The target was a DUF952 domain-containing protein from Streptomyces, with this sequence: MLFHVVPLDDWLHAPDRPYAPRALAEEGFIPCTADEELALAVADAHFRDAVGPVMALMIDERRLDARVCWEPAPRIHGRVNRSAVAGMLEVRRDADGRAVEFALWS

Its binding site spanned helices, strands and loops, with hydrophobic side chains lying beside charged ones. The binder was a nanobody with this starting sequence: QVQLQESGGGLVQAGGSLRLSCAASGRTSGTFAMAWFRQTPGKEREFVAAITLPGGSTLYADSVKGRLTISRGNAKNTVSLQMNVLKPDDTAVYYCAAFNLVGDIRFIYWGQGTQVTVSS

Backbone model:
């Protein structure tokens, strides 16, 4: 299972097409983490100023069309087909924008 | 696989209020967000507001911020749009949408729409 942190606005953009974040165009890959604790840390480190909800995509490599490289950390070398996302976690941020936990489904 | 039913549209005078509701049914286990869009004739659908189902976090278009409020309803997979201080420019067909985890086949499901008319 791969985890990728994304603003909800970006995930909903161009919904009829595979997901292609700016990082893919700029760096040639989509950065991921191997577990949800690391994904929360990424949200805390890099998404404090994000406008709107911040999500962590749970990406199933077995459903993913693009190639994954695992070293030094998981990276997706292509667009993410929407069907590869098996789950979604919502980051709860405090008043200072710090990522505190994943929201419980209610 | 997801059916959406909007309600609450109608005719209202400028400065008035309306509350729209949308209920999702069918295979809703993969729905992670619900949203409202609106469309006037001859224009593309315009994003209005979205709410996440896990945490209830919201996202608004700048044009409606402060006047329109999206919230989760009392029933599971139900959302409402409280519309205050309505203007003639808010006249449109309002569509409910459900965003899903399920495959490339259907990322979005749409409701049939409900007409909102704001008279001056």
């Amino acid at each position: 299972m791969l985890f990728h942190v994304v603003p909800l606005d970006d995930w909903l953009h161009a919904p009829d097409r595979p997901y292609a974040p700016r990082a893919l165009a700029e760096e040639g890959f989509i950065p991921c983490t191997a577990d949800e604790e690391l994904a929360l840390a990424v949200a805390d480190a890099h998404f404090r100023d994000a406008v709107g909800p911040v999500m962590a995509l749970m990406i199933d490599e077995r459903r993913l069309d693009a190639r994954v490289c695992w070293e030094p950390a998981p990276r997706i070398h292509g667009r993410v087909n929407r069907s590869a996302v098996a789950g979604m976690l919502e980051v709860r941020r405090d008043a200072d924008g710090r990522a505190v936990e994943f929201a419980l489904w209610s | 696989q997801v059916q959406l039913q909007e309600s609450g549209g109608g005719l209202v005078q400028a400065g008035g209020s309306l509350r729209l509701s949308c209920a999702a049914s069918g295979r809703t286990s993969g729905t992670f967000a619900m949203a409202w869009f609106r469309q006037t004739p001859g224009k593309e659908r315009e994003f209005v507001a979205a709410i996440t189902l896990p945490g209830g976090s919201t996202l608004y278009a700048d044009s409606v911020k402060g006047r329109l409020t999206i919230s989760r309803g009392n029933a599971k997979n139900t959302v409402s749009l409280q519309m205050n201080v309505l203007k003639p420019d808010d006249t449109a067909v309002y569509y409910c949408a459900a965003f899903n985890l399920v495959g490339d086949i259907r990322f979005i499901y749409w409701g049939q729409g409900t007409q909102v008319t704001v008279s001056s």

Residues were numbered sequentially along each chain, not by an antibody scheme. At the start, the binder's CDR1 loop lay against target Trp11, Leu12 and Met88, CDR2 around target Pro53 and Glu90, and CDR3 across target Leu12, Pro15, Arg82 and Met88. All structures and outcomes were computational predictions, not measurements.

The first round changed binder leucine 59, a CDR2 residue resting on target Asp9, to phenylalanine. The variant ranked far worse than the starting design and was discarded. It could not be placed reliably on the target, so no contacts explained the result, although the ring may have been too bulky.

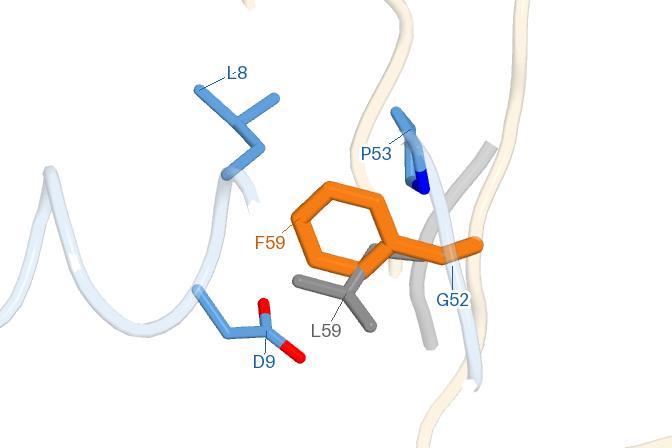
Leucine 59 to phenylalanine, with the old side chain in gray, the new one in orange and target Leu8, Asp9, Gly52 and Pro53 in blue. Only one of the repeated predictions is pictured each time, with dashes for its possible hydrogen bonds; the text goes by what most predictions agree on, which may be fewer bonds.

Glycine 55 in CDR2, whose backbone hydrogen-bonded to target Glu90, was changed to leucine. This variant was predicted to bind more tightly and became the best design so far. Leu55 kept the hydrogen bond and packed against target Glu90, Arg92 and Ala103, while binder Pro54 also met Glu90. The leucine probably covered surface that glycine had left bare, including the nonpolar stems of the charged side chains.

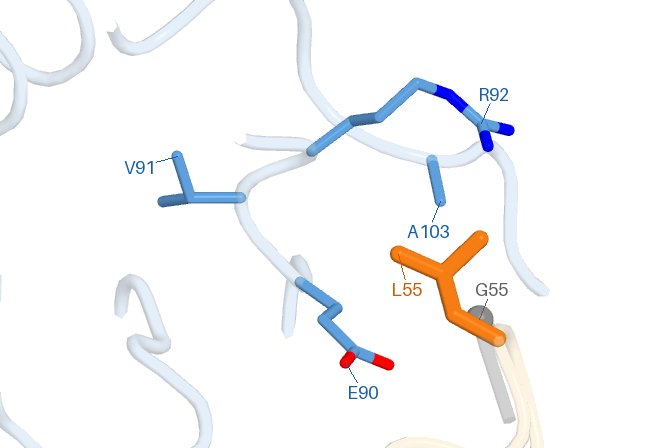
Glycine 55 to leucine, beside target Glu90, Val91, Arg92 and Ala103.

The substitution of isoleucine 105 to valine shortened a CDR3 side chain that had no persistent target contact. It was predicted to be neutral and was not kept. Valine was equally uninvolved, which likely explained the result, and a new backbone hydrogen bond between binder Ser29 and target Trp105 brought no evident advantage.

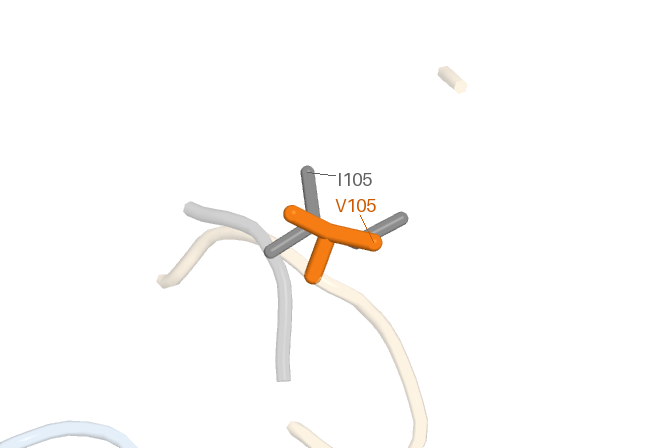
Binder isoleucine 105 to valine, with no target residue close enough to draw.

Serine 57 in CDR2, which touched target Pro53 and hydrogen-bonded to Glu90, was changed to arginine. The ranking was about the same, and serine stayed. Arg57 kept the Pro53 contact without the hydrogen bond, and binder Pro54 gained a contact with target Leu104. The serine's bond therefore seemed dispensable, and the added positive charge formed no salt bridge with Glu90.

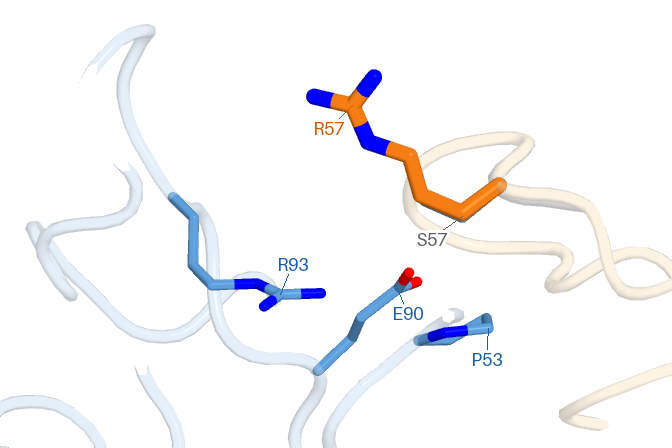
Serine 57 to arginine, near target Pro53, Glu90 and Arg93.

Another round changed binder leucine 59, the neighbor of target Asp9, to asparagine. The calculation disfavored it, and it was dropped. Asn59 nevertheless hydrogen-bonded to Asp9 and packed against both Asp9 and Pro53. The bond may not have repaid the cost of stripping water from the amide. Together with the phenylalanine result, this suggested a preference for a medium-sized aliphatic side chain.

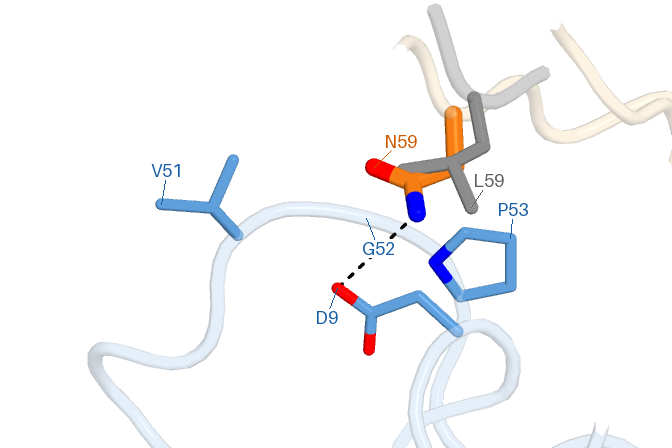
Leucine 59 to asparagine, with target Asp9, Val51, Gly52 and Pro53.

Binder threonine 31 to leucine and serine 57 to tyrosine were tested together. Thr31 only grazed target Trp105, whereas Ser57 met target Pro53 and hydrogen-bonded to Glu90. The pair was predicted to bind more weakly and was set aside. Leu31 remained peripheral, Tyr57 kept only the Pro53 contact, and binder Pro54 lost its packing on Glu90. Since arginine had given up the same hydrogen bond harmlessly, disturbed CDR2 packing was a likelier cause, though neither substitution was tested alone.

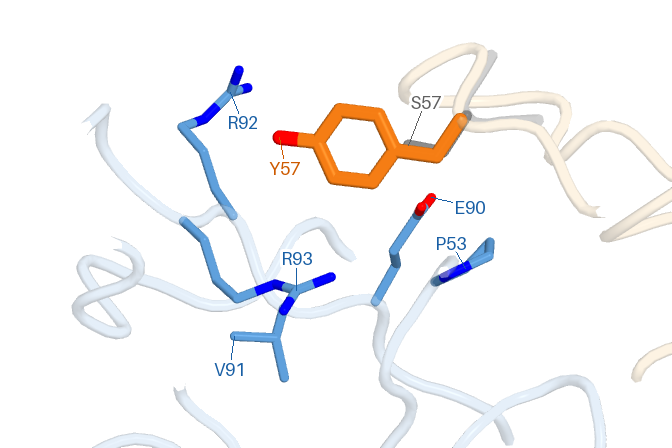
Serine 57 to tyrosine, near target Pro53, Glu90, Arg92 and Arg93.

In CDR1, serine 29, which brushed target Ser106, was changed to leucine. Predicted binding was essentially unchanged, so serine remained. Leu29 hydrogen-bonded to target Trp105 through the backbone, an interaction that probably depended little on the side chain.

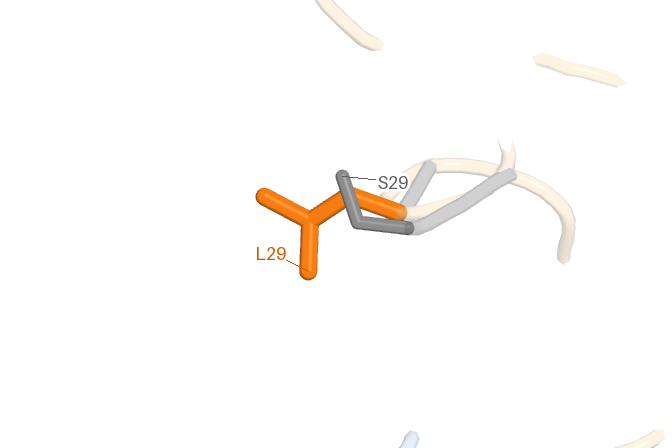
Serine 29 to leucine, with no target residue within drawing range.

The next round combined threonine 52 to asparagine with proline 54 to arginine in CDR2. Thr52 had packed on target Pro53 and Glu90 and hydrogen-bonded to the latter, while Pro54 lay against target Glu90 and Trp105. The combination was predicted to be strongly deleterious and was rejected. No dependable binding pose emerged. Losing both the threonine hydroxyl and the rigid proline may have unsettled the loop, but their effects could not be separated.

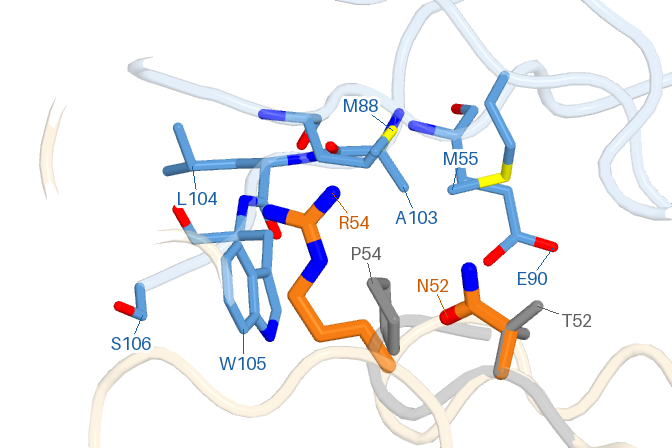
Threonine 52 to asparagine and proline 54 to arginine, laid onto the earlier design's pose near target Met88, Glu90 and Trp105.

Binder leucine 55, which contacted target Glu90, Arg92 and Ala103, was then changed to valine. The variant ranked worse, and leucine was retained. Val55 touched only Glu90 and lacked the backbone hydrogen bond, and binder Pro54 also lost its Glu90 contact. The shorter, beta-branched side chain apparently had too little reach and may have strained the turn.

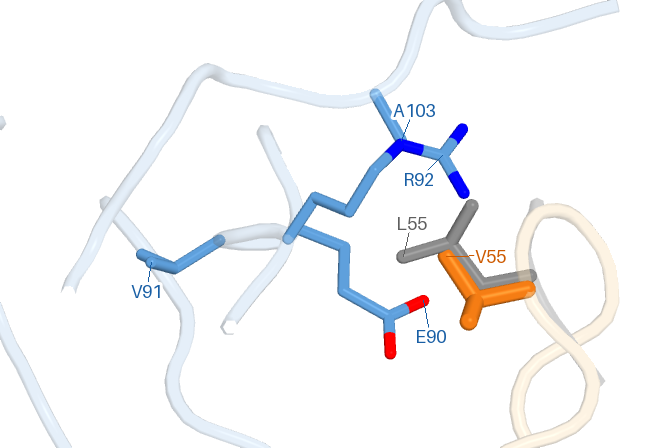
Leucine 55 to valine, beside target Glu90, Val91, Arg92 and Ala103.

Glycine 30 to leucine altered a CDR1 residue in marginal contact with target Trp105. The calculation was indifferent to it, and it was not adopted. Leu30 still only skimmed Trp105, so its added surface probably went unused, although binder Phe99 gained a contact with target Pro15.

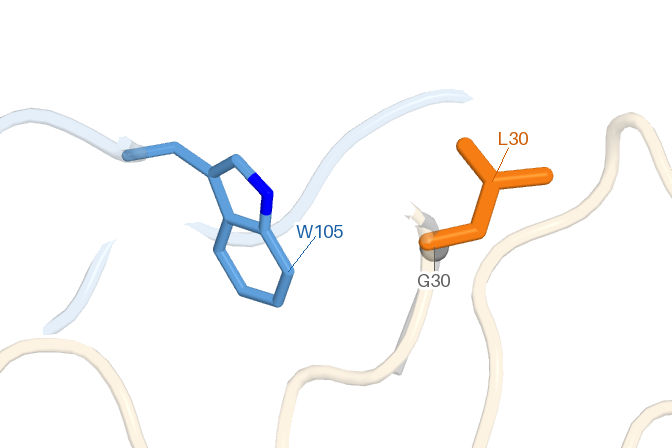
Glycine 30 to leucine, next to target Trp105.

Binder threonine 52 to asparagine was next paired with leucine 55 to proline. Both original residues hydrogen-bonded to target Glu90 and packed on or around it. The variant was predicted to bind more weakly and was not kept. The nanobody adopted a different pose, with Asn52 against target Trp105 and Pro55 making no lasting contact. Proline has no backbone amide hydrogen to donate, which may have helped release Glu90, but the asparagine could also have contributed.

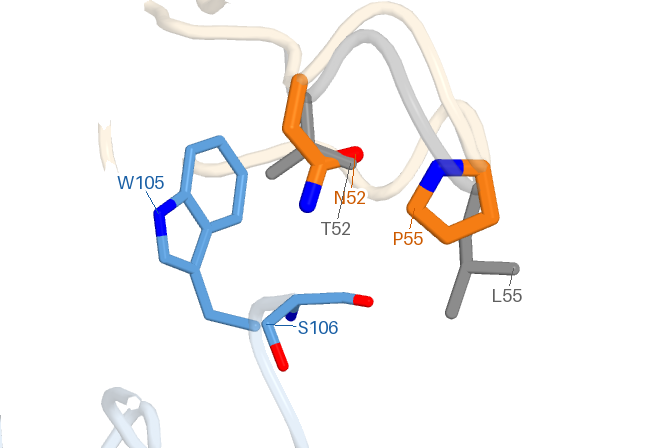
Threonine 52 to asparagine and leucine 55 to proline, with the old binder laid onto the new pose near target Trp105 and Ser106.

Phenylalanine 32 in CDR1, by then seated among target Trp11, Met88 and Trp105, was changed to tyrosine. The calculation strongly favored this substitution, which joined Leu55 in the best design so far. Tyr32 preserved the packing and added a hydrogen bond to Trp11. Elsewhere, binder Phe99 gained target Pro15, and binder Phe107 left Trp11. The hydroxyl probably satisfied a polar partner in a largely hydrophobic pocket without sacrificing the ring's fit.

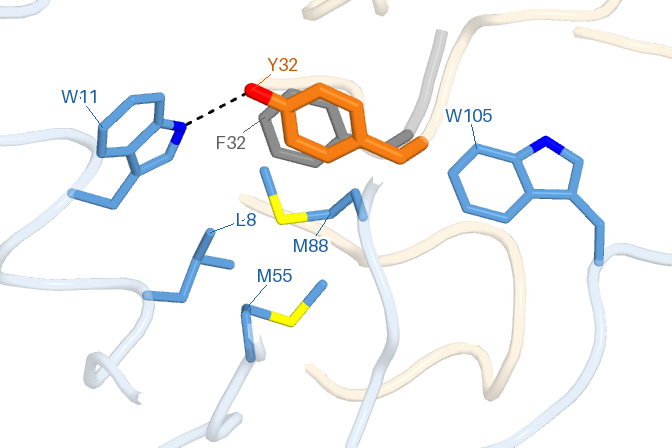
Phenylalanine 32 to tyrosine, among target Leu8, Trp11, Met55, Met88 and Trp105.

In CDR3, phenylalanine 99, which lay on target Leu12 and Pro15, was changed to tryptophan. This was predicted to be deleterious, and phenylalanine stayed. Trp99 touched only Leu12, and its larger ring system may have fitted the patch poorly.

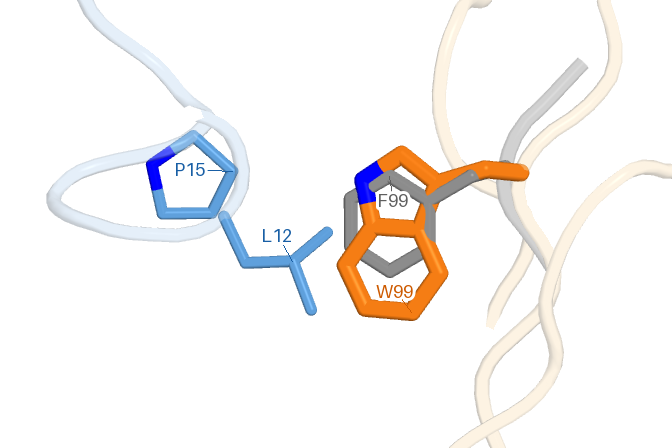
Phenylalanine 99 to tryptophan, beside target Leu12 and Pro15.

Binder serine 29, which now made a backbone hydrogen bond to target Trp105, was changed to threonine. The variant ranked level with the best design so far and did not replace it. Thr29 made the same bond, again suggesting that the side chain mattered little here.

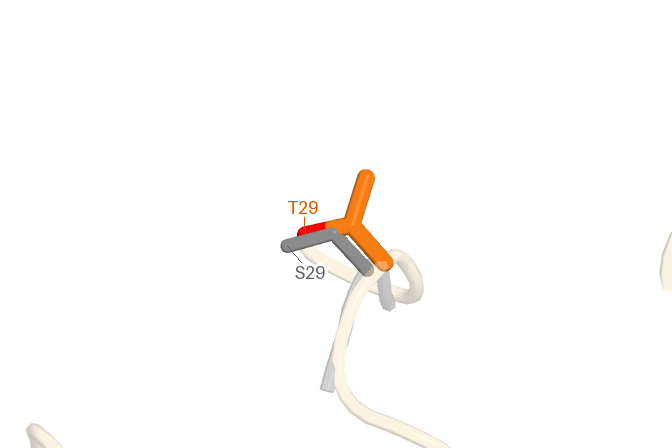
Serine 29 to threonine, with no target residue near enough to show.

Glycine 30 to aspartate placed a charge on the binder at the fringe of target Trp105. Its predicted effect was neutral, and glycine was kept. Like leucine before it, Asp30 scarcely reached Trp105, consistent with a tolerant position at the rim.

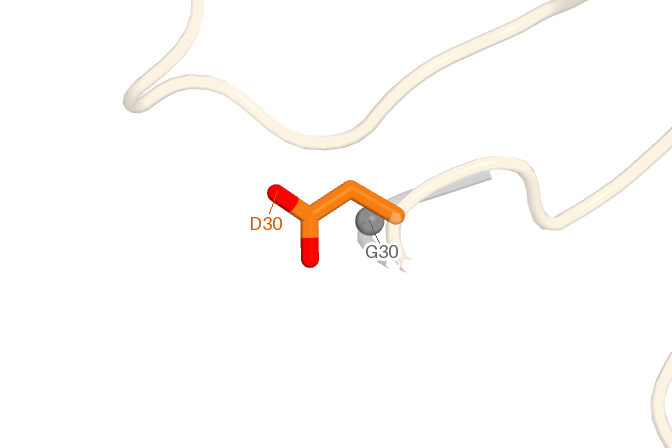
Glycine 30 to aspartate, with no target residue close enough to appear.

Binder proline 54 to lysine was combined with phenylalanine 99 to tyrosine. Pro54 had rested on target Glu90 and Trp105, and Phe99 on target Leu12 and Pro15. The variant ranked far worse and was discarded. Tyr99 kept the phenylalanine's contacts, but Lys54 touched target Leu104 instead of the proline's partners, and binder Leu55 lost its backbone bond to Glu90. This pointed to disruption of CDR2, although neither substitution was isolated.

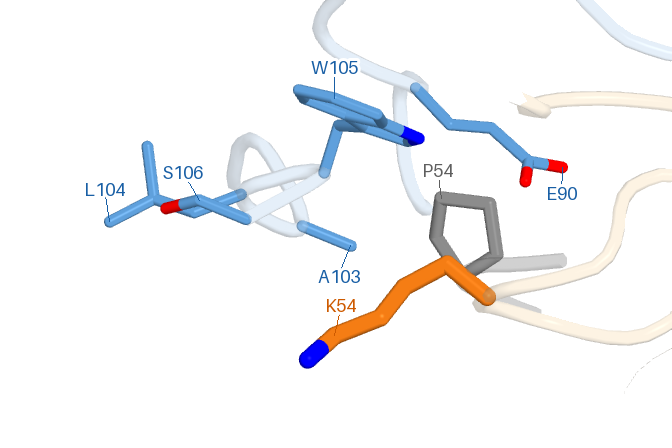
Proline 54 to lysine, near target Glu90, Leu104 and Trp105.

Phenylalanine 99 to leucine put a smaller binder side chain on target Leu12 and Pro15. Predicted binding held about steady, and the substitution was not carried forward. Leu99 touched only Leu12, and binder Tyr32 lost its packing on target Trp11. Because leucine and tryptophan both gave up Pro15, tryptophan's penalty more likely came from its bulk than from that loss.

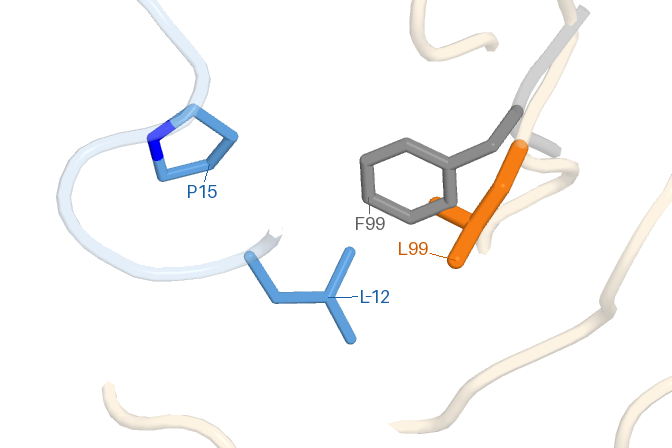
Phenylalanine 99 to leucine, beside target Leu12 and Pro15.

Isoleucine 105 to aspartate and phenylalanine 107 to tyrosine were introduced together in CDR3. Ile105 had no stable target partner, and Phe107 lay against target Arg82. The variant was predicted to bind more tightly, and both substitutions were kept. Asp105 stayed out of steady contact and Tyr107 still met Arg82, so the contacts did not explain the gain. Greater polarity near target arginines may have helped, but neither substitution could be credited alone.

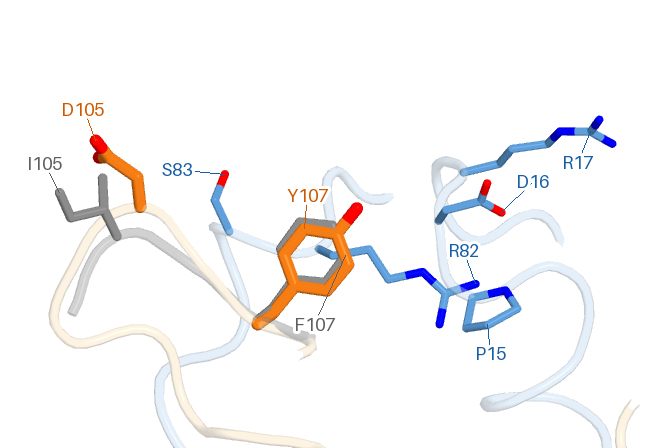
Phenylalanine 107 to tyrosine and isoleucine 105 to aspartate, with target Pro15, Asp16, Arg17, Arg82 and Ser83.

The best design overall carried Tyr32, Leu55, Asp105 and Tyr107, ranked far better than the start and had a confidently predicted interface. Its sequence was: QVQLQESGGGLVQAGGSLRLSCAASGRTSGTYAMAWFRQTPGKEREFVAAITLPLGSTLYADSVKGRLTISRGNAKNTVSLQMNVLKPDDTAVYYCAAFNLVGDDRYIYWGQGTQVTVSS

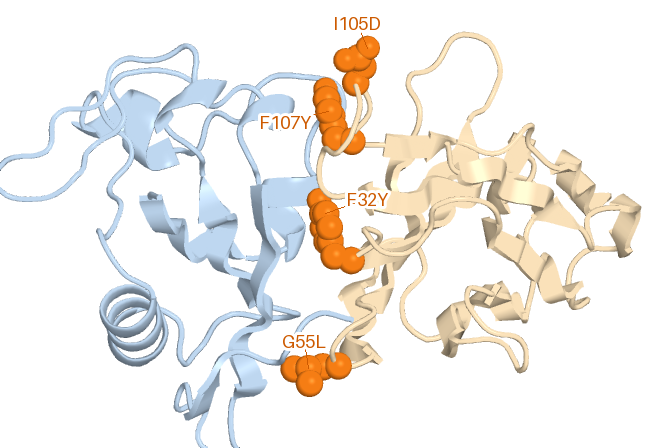
The final complex, with the target in pale blue, the binder in pale orange and the side chains that differ from the start as orange spheres.

Overall, the predictions favored a binder anchored through both CDR1 and CDR2. At position 32 they preferred tyrosine, whose ring packed on target Met88 and Trp105 and which also hydrogen-bonded to Trp11. Around target Glu90, they favored keeping the small hydrogen-bonding Thr52 and the rigid Pro54, with a leucine at 55 long enough to reach target Arg92 and Ala103 while preserving its backbone bond. Leucine suited position 59, beside target Leu8, Asp9 and Pro53, and either phenylalanine or leucine suited position 99, on target Leu12. Binder Asp105 and Tyr107 were favored as a pair. Binder Phe37, Phe47, Leu101, Val102 and Ile108 supplied further nonpolar contacts but were never varied.

Binder positions 29 and 30 tolerated the substitutions tried without benefit, as did position 57 with arginine. The predictions argued against phenylalanine or asparagine at 59, valine at 55, tryptophan at 99, Leu31 combined with Tyr57, and every paired substitution that replaced Thr52 or Pro54 in the loop holding target Glu90.